A tryptophan on a loop was the most distinctive residue of this site on an N-acetyltransferase from Paracoccus. It belonged to a largely hydrophobic surface that also included several arginines, and the binder was a 92-residue helical minibinder. All structures and outcomes here were model predictions, and none came from an experiment.

Target sequence: MPNDLSRFAHHPVCEGIAPAHLDAAAALFWQAFGREVLPFPTSAARGVALIRHALRAEKALSALDPQGALAALVGIRDAEGGFLAPEAGAFAQVWGCLGGGLERVTNALHRSGPETADMVLDGLVVRPDLRGQGYGRALIAAASHRAARRGYHGLRAEVARANAAARALYLSLGFQPLGQSRIGWPWSGPAEIMRLEIPAAHKSRSSRPPVPEA

Starting binder: MNIEKAEKLYDNAIKISKEKFDRLGEKLIKYDEQDDLEKTKKIFKKLIKLADKIEYVLNKMEKIIKKNPDDIEKFKKLVKKYNKLIKKLEKI

The two are predicted to dock like this:
Amino acid sequence: MPNDLSRFAHHPVCEGIAPAHLDAAAALFWQAFGREVLPFPTSAARGVALIRHALRAEKALSALDPQGALAALVGIRDAEGGFLAPEAGAFAQVWGCLGGGLERVTNALHRSGPETADMVLDGLVVRPDLRGQGYGRALIAAASHRAARRGYHGLRAEVARANAAARALYLSLGFQPLGQSRIGWPWSGPAEIMRLEIPAAHKSRSSRPPVPEA
Amino acid sequence: MNIEKAEKLYDNAIKISKEKFDRLGEKLIKYDEQDDLEKTKKIFKKLIKLADKIEYVLNKMEKIIKKNPDDIEKFKKLVKKYNKLIKKLEKI
């Protein structure tokens, strides 16, 4: 059934990344984004270790395959920070006393995306053998629910223009383009900023009262 | 020189910079896999020097293209400076 919504009901999505899946998450993220994480080629062993030390498990959503293995993940960036923590000391953990120089290189070259009060998707990756089975859509749906629960009015994706598949997925889910930005390295192609409006939180199905502000 | 030629020179500098980072990264992988600490340190130093020089020169070239495209003589000087910096790094 090409439009069967029941497919999404069979994609368990977890808040964060369970401890048992952290190594797989680092490997999957490096496989997809290693060249966006570092401005030069790096061995998989070093790059996966870098991500493993830098990732914040709570700044992600993960999806599992039917056997309970990690199938996909999406990083989250919000007011409390993003998926990869710059303060984690990951360069020193991986490269020792030489890590400070590489960290400085990365920071000096990297162009951040536009500042925003929206929640931002910070890398979406599906295991290659599981693409086209709805994992990406399930993760984005879960991220939109997280944004709504956290009081965000928008959810953004920063999509490389060369990534037509990701763009098509976001458009199909109601994201609208806002414009372009140069994000990443000086040689990175332009990225399109896409935004999904999150309707004002209405708790008609929730029995929990609004949290009073301090 | 006109704005179209300046944009092509800037794009070429960006391309060359990526190629140099790629080449240094491949050497870093090689020497790291060999446990050659001295050569690994040298590659780290080259990456740092390349990044600092490229950030400075490329940012100024981009500003001229976007804001002061009539400042062709300054742009030509930046291209020459960039080319000299790249040649020096190849010798190291």

At the start, the binder's first helix lay against that tryptophan, W187, and the target loop from F40 to S43. Its second helix ran along the target's helical stretch from W95 to L109. Salt bridges reached the target's R35, R46, R104 and R111.

## Step 1: positions 18 and 48

Per the model, binding fell sharply after replacing K with T at position 18 and I with V at position 48. The binder's K18 had rested against W187, and I48 against the target's G101 and V105. Both replacements shortened a contacting side chain, but the variant could not be placed reliably, and neither could be blamed alone.

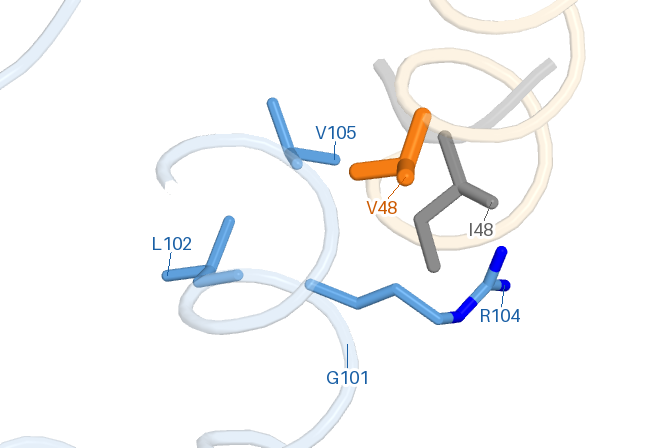
I to V at position 48 near G101, L102, R104 and V105, overlaid on the earlier pose, with the old side chain gray, the new one orange and target residues blue. Only one of the repeated predictions is pictured each time, with dashes for its possible hydrogen bonds; only those that persist from model to model count as bonds in the text.

## Step 2: positions 12 and 18

The mutant with N to E at position 12 and K to G at position 18 looked like a large setback in the predictions. The binder's N12 had no lasting contact with the target. Glycine removed the side chain that had met W187 and also tends to destabilize helices, though the lack of a trustworthy pose left the cause open.

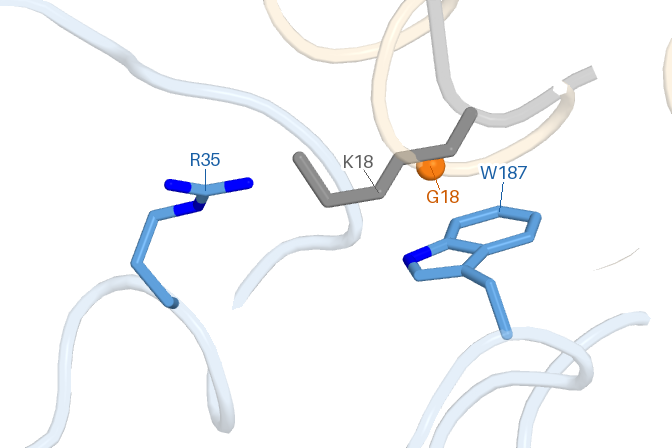
K to G at position 18, with the target's R35 and W187.

## Step 3: positions 41 and 62

Predicted affinity following K to M at position 41 and E to D at position 62 turned out far lower. In the binder's second helix, K41 had touched the target's L98 and E62 had paired with R111. The shorter aspartate may have struggled to reach that arginine, but no dependable complex emerged to show it.

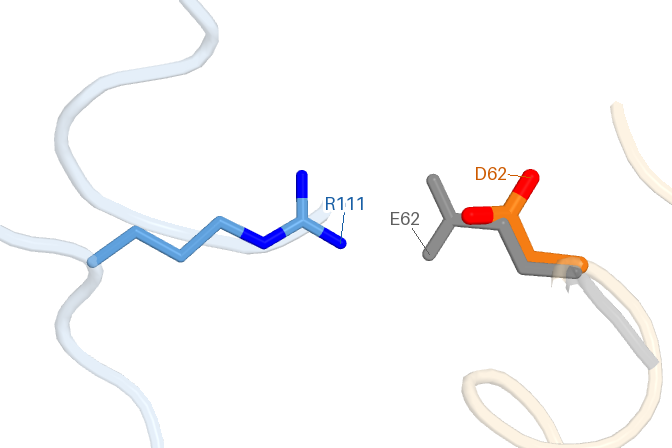
E to D at position 62 near the target's R111, overlaid on the earlier pose.

## Step 4: positions 41 and 44

Carrying K to R at position 41 and F to Y at position 44, the modelled complex appeared much less stable than the best design so far. The binder's F44 had nestled among the target's W95, L98 and L102, with K41 also on L98. The replacements kept the charge and the ring, yet the pose became uncertain, for no clear reason.

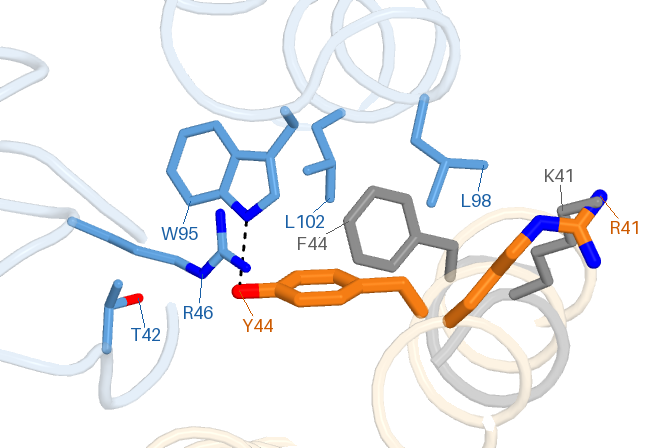
F to Y at position 44 and K to R at position 41, with the target's T42, R46, W95, L98 and L102.

## Step 5: positions 10 and 26

With Y to F at position 10 and E to A at position 26, the binder's predicted hold loosened greatly. Its Y10 had grazed the target's R111 and E26 had leaned on P41, whereas neither new residue kept a steady contact. The binder shifted, parting its D22 from P41, I29 from S43 and L47 from F40. A weaker grip on that loop plausibly explained the drop.

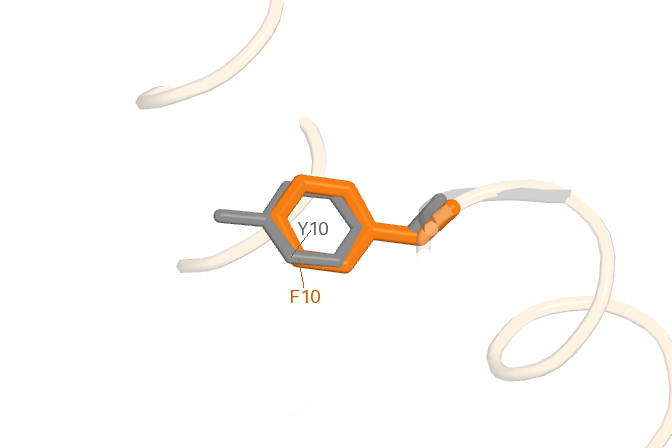
Y to F at position 10, with the old binder overlaid on the new pose and no target residue near enough to draw.

## Step 6: position 18

After K to R at position 18, computed binding moved steeply downward, and no reliable pose remained. The binder's lysine had lain on W187 despite the like charge of the target's R35 nearby. Arginine kept that repulsion and added a broader tip, which may have fitted poorly.

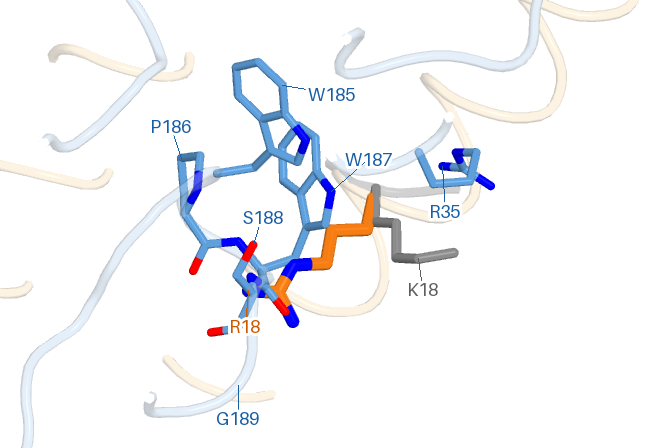
K to R at position 18 near the target's R35 and W185 to G189, overlaid on the earlier pose.

## Step 7: position 22

The D to E mutant at position 22 looked far worse in the model, which could no longer settle on a pose. The binder's D22 had formed a salt bridge with R35 while touching P41. Glutamate has the same charge and one more methylene, so the loss suggested that length mattered here.

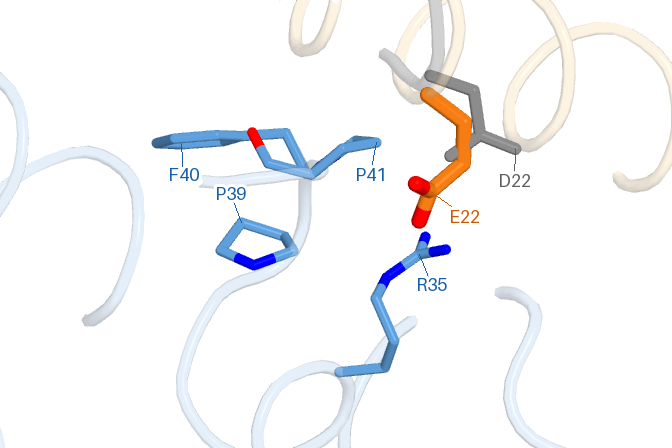
D to E at position 22 near the target's R35, P39, F40 and P41, overlaid on the earlier pose.

## Step 8: position 10

Expected affinity following Y to L at position 10 came out much lower, with no convincing placement of the binder. Its tyrosine had only brushed the target's R111, and so faint a contact did not explain the result.

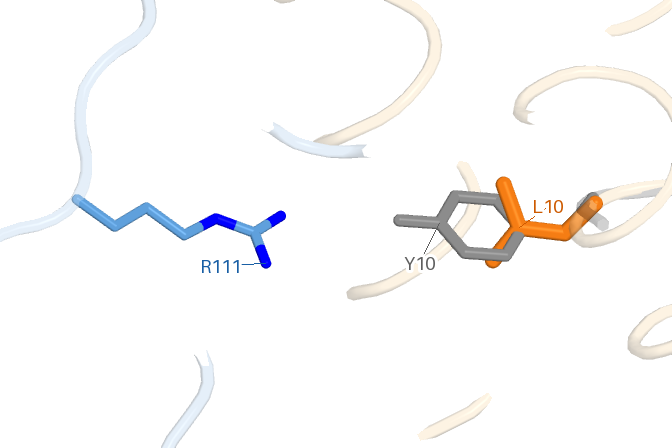
Y to L at position 10 near the target's R111, overlaid on the earlier pose.

## Step 9: positions 18 and 37

With K to N at position 18 and L to M at position 37, the predicted complex appeared far less stable, and its geometry was unresolved. The binder's L37 had scarcely reached the target's L98. Asparagine removed the like charge near R35, but also the long chain against W187. Every replacement of K18 had fared badly, hinting that lysine's long, slender shape suited this spot.

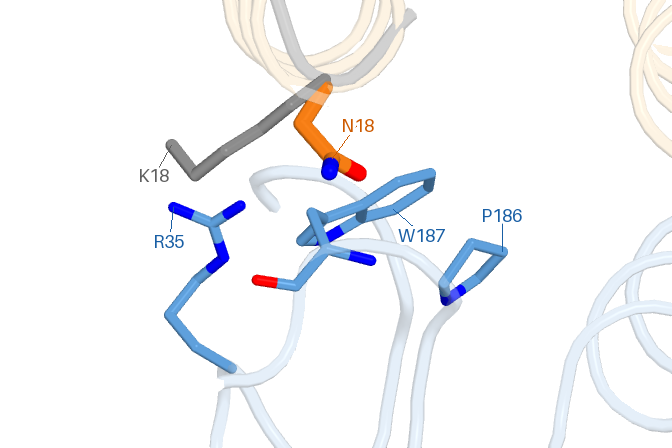
K to N at position 18 near the target's R35, P186 and W187, overlaid on the earlier pose.

## Step 10: positions 29 and 48

With I to K at position 29 and I to M at position 48, the modelled grip slackened severely. The binder's I29 had covered the target's P41, T42 and S43, while I48 sat on G101 and V105. Exchanging branched side chains for flexible ones may have loosened both patches, but there was no credible pose to check.

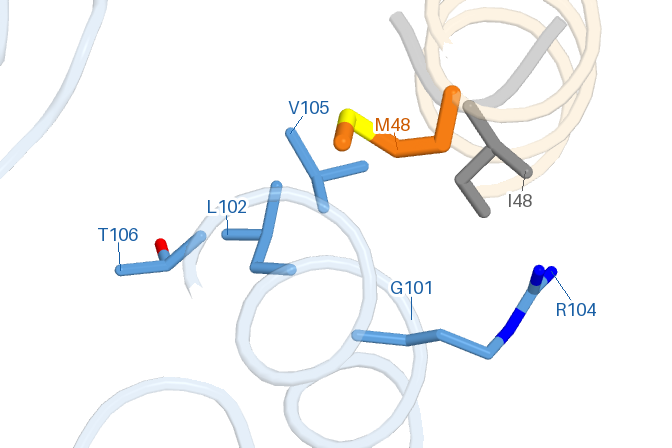
I to M at position 48 near the target's G101, L102, R104, V105 and T106, overlaid on the earlier pose.

## Step 11: position 52

Per the model, binding moved upward after D to L at position 52. The binder's aspartate had formed a salt bridge with R104, whereas leucine lay against both R104 and V105. Hydrophobic contact apparently outweighed the charge pair, and leucine also favors helices. Although the binder's F21 lost F40 and L109, and its L28 lost F40, this became the best design so far.

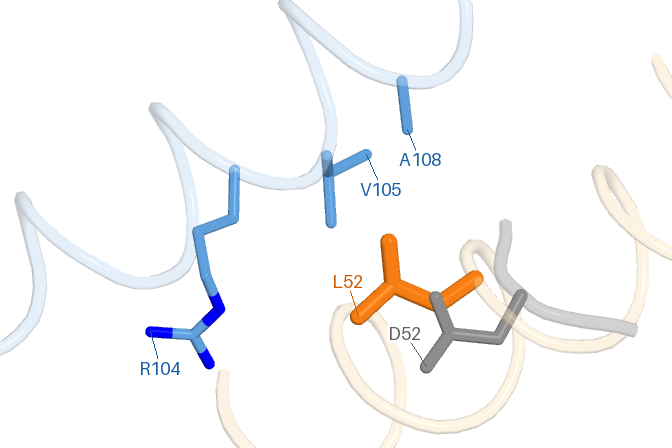
D to L at position 52, with the target's R104, V105 and A108.

## Step 12: positions 55 and 72

The mutant adding E to G at position 55 and I to V at position 72 looked like a predicted improvement. The binder's E55 had pressed on A108 and L109, while glycine only skimmed L109, P186 and W187. Position 72, in the third helix, had no steady target contact before or after.

Elsewhere, the binder's Y10 gained a hydrogen bond to R182, and F21 and L28 returned to F40. Its I14 left P186, D22 left P41 and A51 left V105. Removing a charged side chain from a nonpolar patch may have let the binder reseat, though neither replacement was tested alone. Both were carried forward, along with L52.

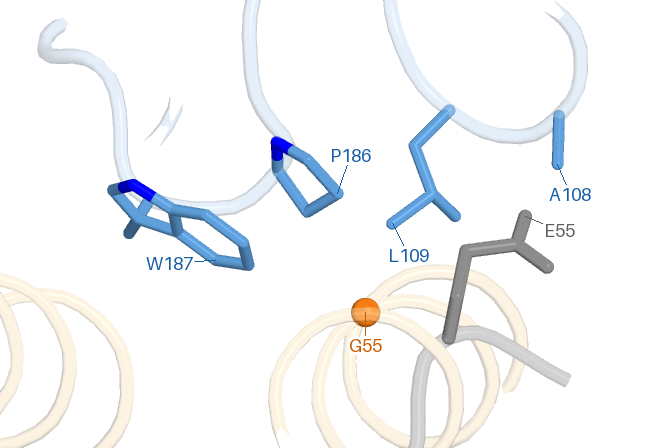
E to G at position 55, with the target's A108, L109, P186 and W187.

## Step 13: position 65

Computed affinity following I to V at position 65 was essentially unchanged. Neither side chain, in the binder's second helix, made lasting contact with the target, so losing a methyl group presumably mattered little. The replacement was not kept.

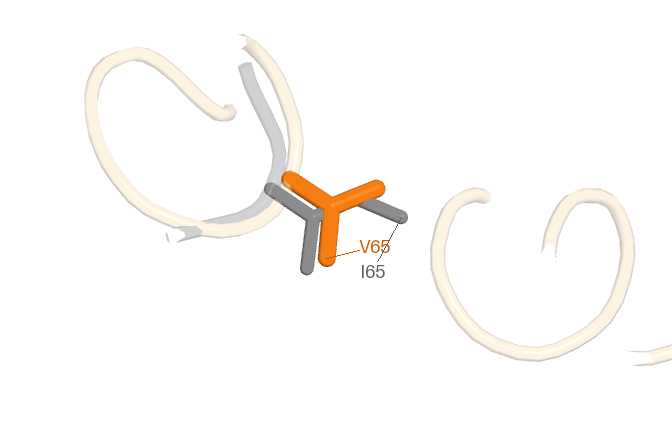
I to V at position 65, with no target residue near enough to draw.

## Step 14: positions 26 and 59

Carrying E to P at position 26 and N to I at position 59, the modelled complex appeared about as stable as the best design so far. Proline gave up a faint contact with the target's P41, and isoleucine met P186 as asparagine had. The binder's S17 gained W187 and L28 gained P41, while Y10 lost its hydrogen bond to R182, I29 left P41 and K45 left L98. These exchanges seemed to cancel, and neither replacement was kept.

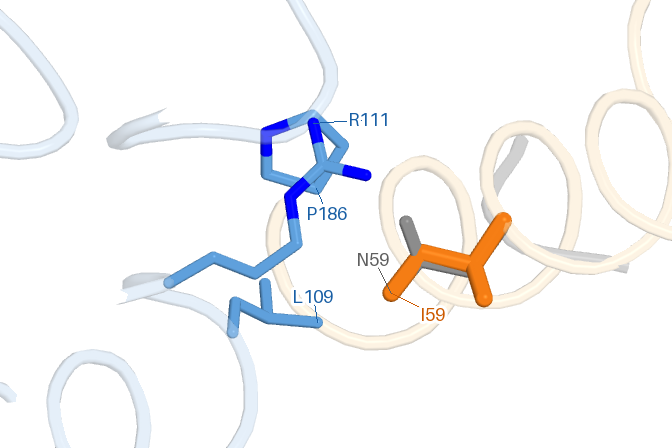
N to I at position 59, with the target's L109, R111 and P186.

## Step 15: positions 26 and 44

With E to I at position 26 and F to Y at position 44, the predicted hold stayed about the same. Isoleucine sat more fully on the target's P41. Tyrosine lost W95 but stayed against L98 and L102, hydrogen bonding to their backbone. The binder's D22 regained P41, while F21 and L28 left F40 and D32 packed less against R46.

Neither replacement was retained. Tyrosine was tolerated here, so the drop in step 4 may have reflected R41 or the earlier background.

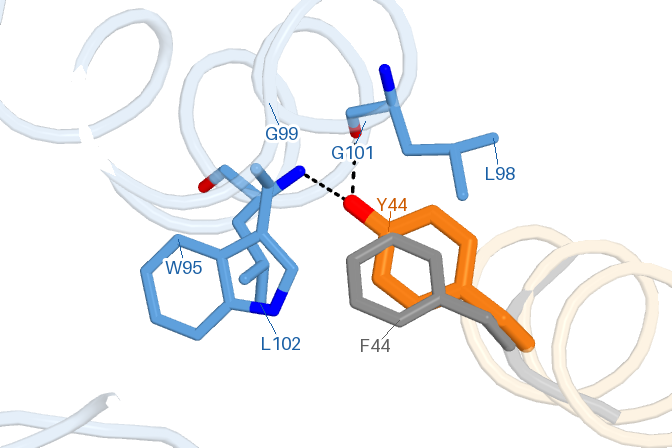
F to Y at position 44, with the target's W95, L98, G99, G101 and L102.

## Step 16: position 26

After E to N at position 26, modelled binding moved neither up nor down to any real degree, and the replacement was dropped. Both side chains just grazed the target's P41, suggesting that this binder position contributed little by now and needed no charge.

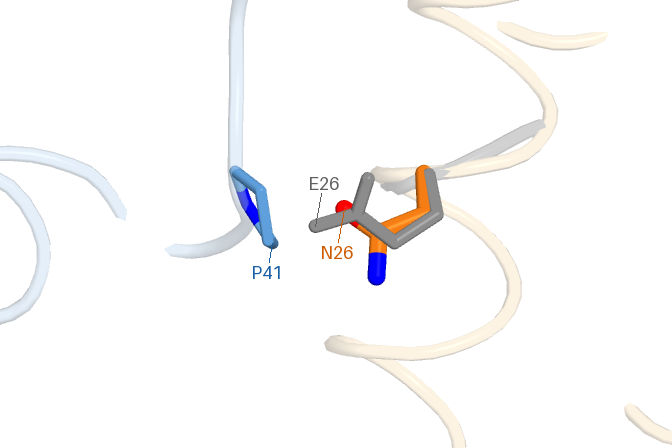
E to N at position 26, with the target's P41.

## Step 17: positions 48 and 59

The mutant with I to F at position 48 and N to T at position 59 looked like a step backward in the predictions. Phenylalanine touched the same target residues as isoleucine (F40, G101, L102 and V105), while threonine barely reached P186. The binder's F21 lost F40, F44 lost L102 and K45 lost L98. The larger ring may have pushed the surfaces apart, though threonine could have contributed.

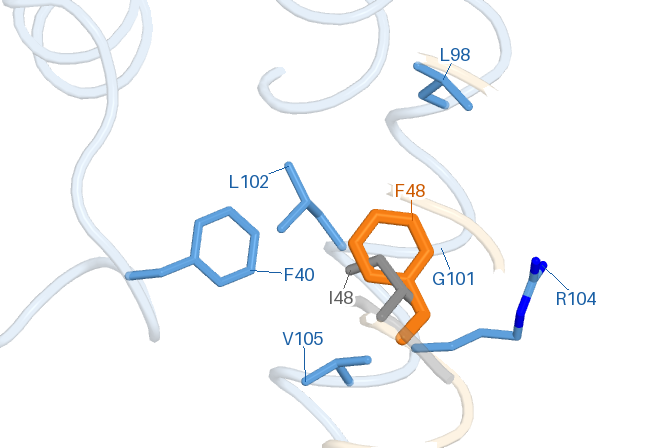
I to F at position 48, with the target's F40, L98, G101, L102, R104 and V105.

## The final design

The best design overall came from step 12, with D to L at position 52, E to G at position 55 and I to V at position 72. It was predicted to bind far better than the start, with a confidently modelled interface.

Final binder: MNIEKAEKLYDNAIKISKEKFDRLGEKLIKYDEQDDLEKTKKIFKKLIKLALKIGYVLNKMEKIIKKNPDDVEKFKKLVKKYNKLIKKLEKI

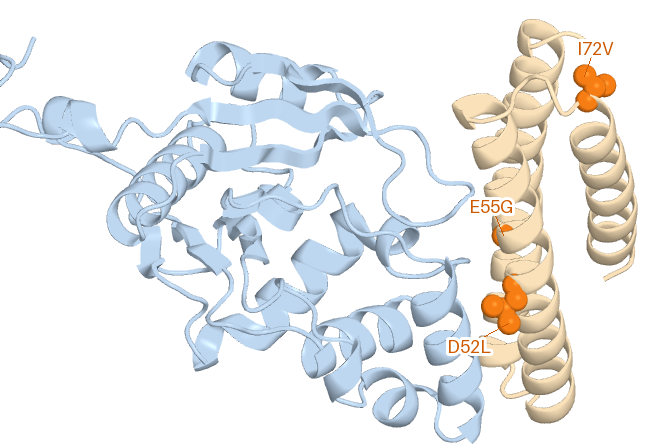
The whole final complex, with the target pale blue, the binder pale orange and side chains that differ from the start as orange spheres.

## What the target wanted

The predictions favored a hydrophobic center. The binder's F21, L28, L47 and I48 gathered around the target's F40, with I29 along P41 to S43, and I14, K18 and F21 on W187. An aromatic residue at binder position 44 suited L98 and L102, leucine at 52 suited V105, and Y56 covered A108 and L109. Glycine at 55 was favored, though only tested in a pair.

Around this center, the favored design paired its D11, D22, D32 and E62 with the target's R182, R35, R46 and R111, respectively, and its Y10 hydrogen bonded to R182. At R104, however, a nonpolar neighbor did better than a salt bridge. Binder positions 26 and 65 were permissive in the improved design.

The predictions argued against replacing the binder's K18, lengthening D22 or putting leucine at position 10, although these were tried only on the starting design, where every variant fared badly. Replacing I48 also looked unfavorable, with the caveat that it was never changed alone.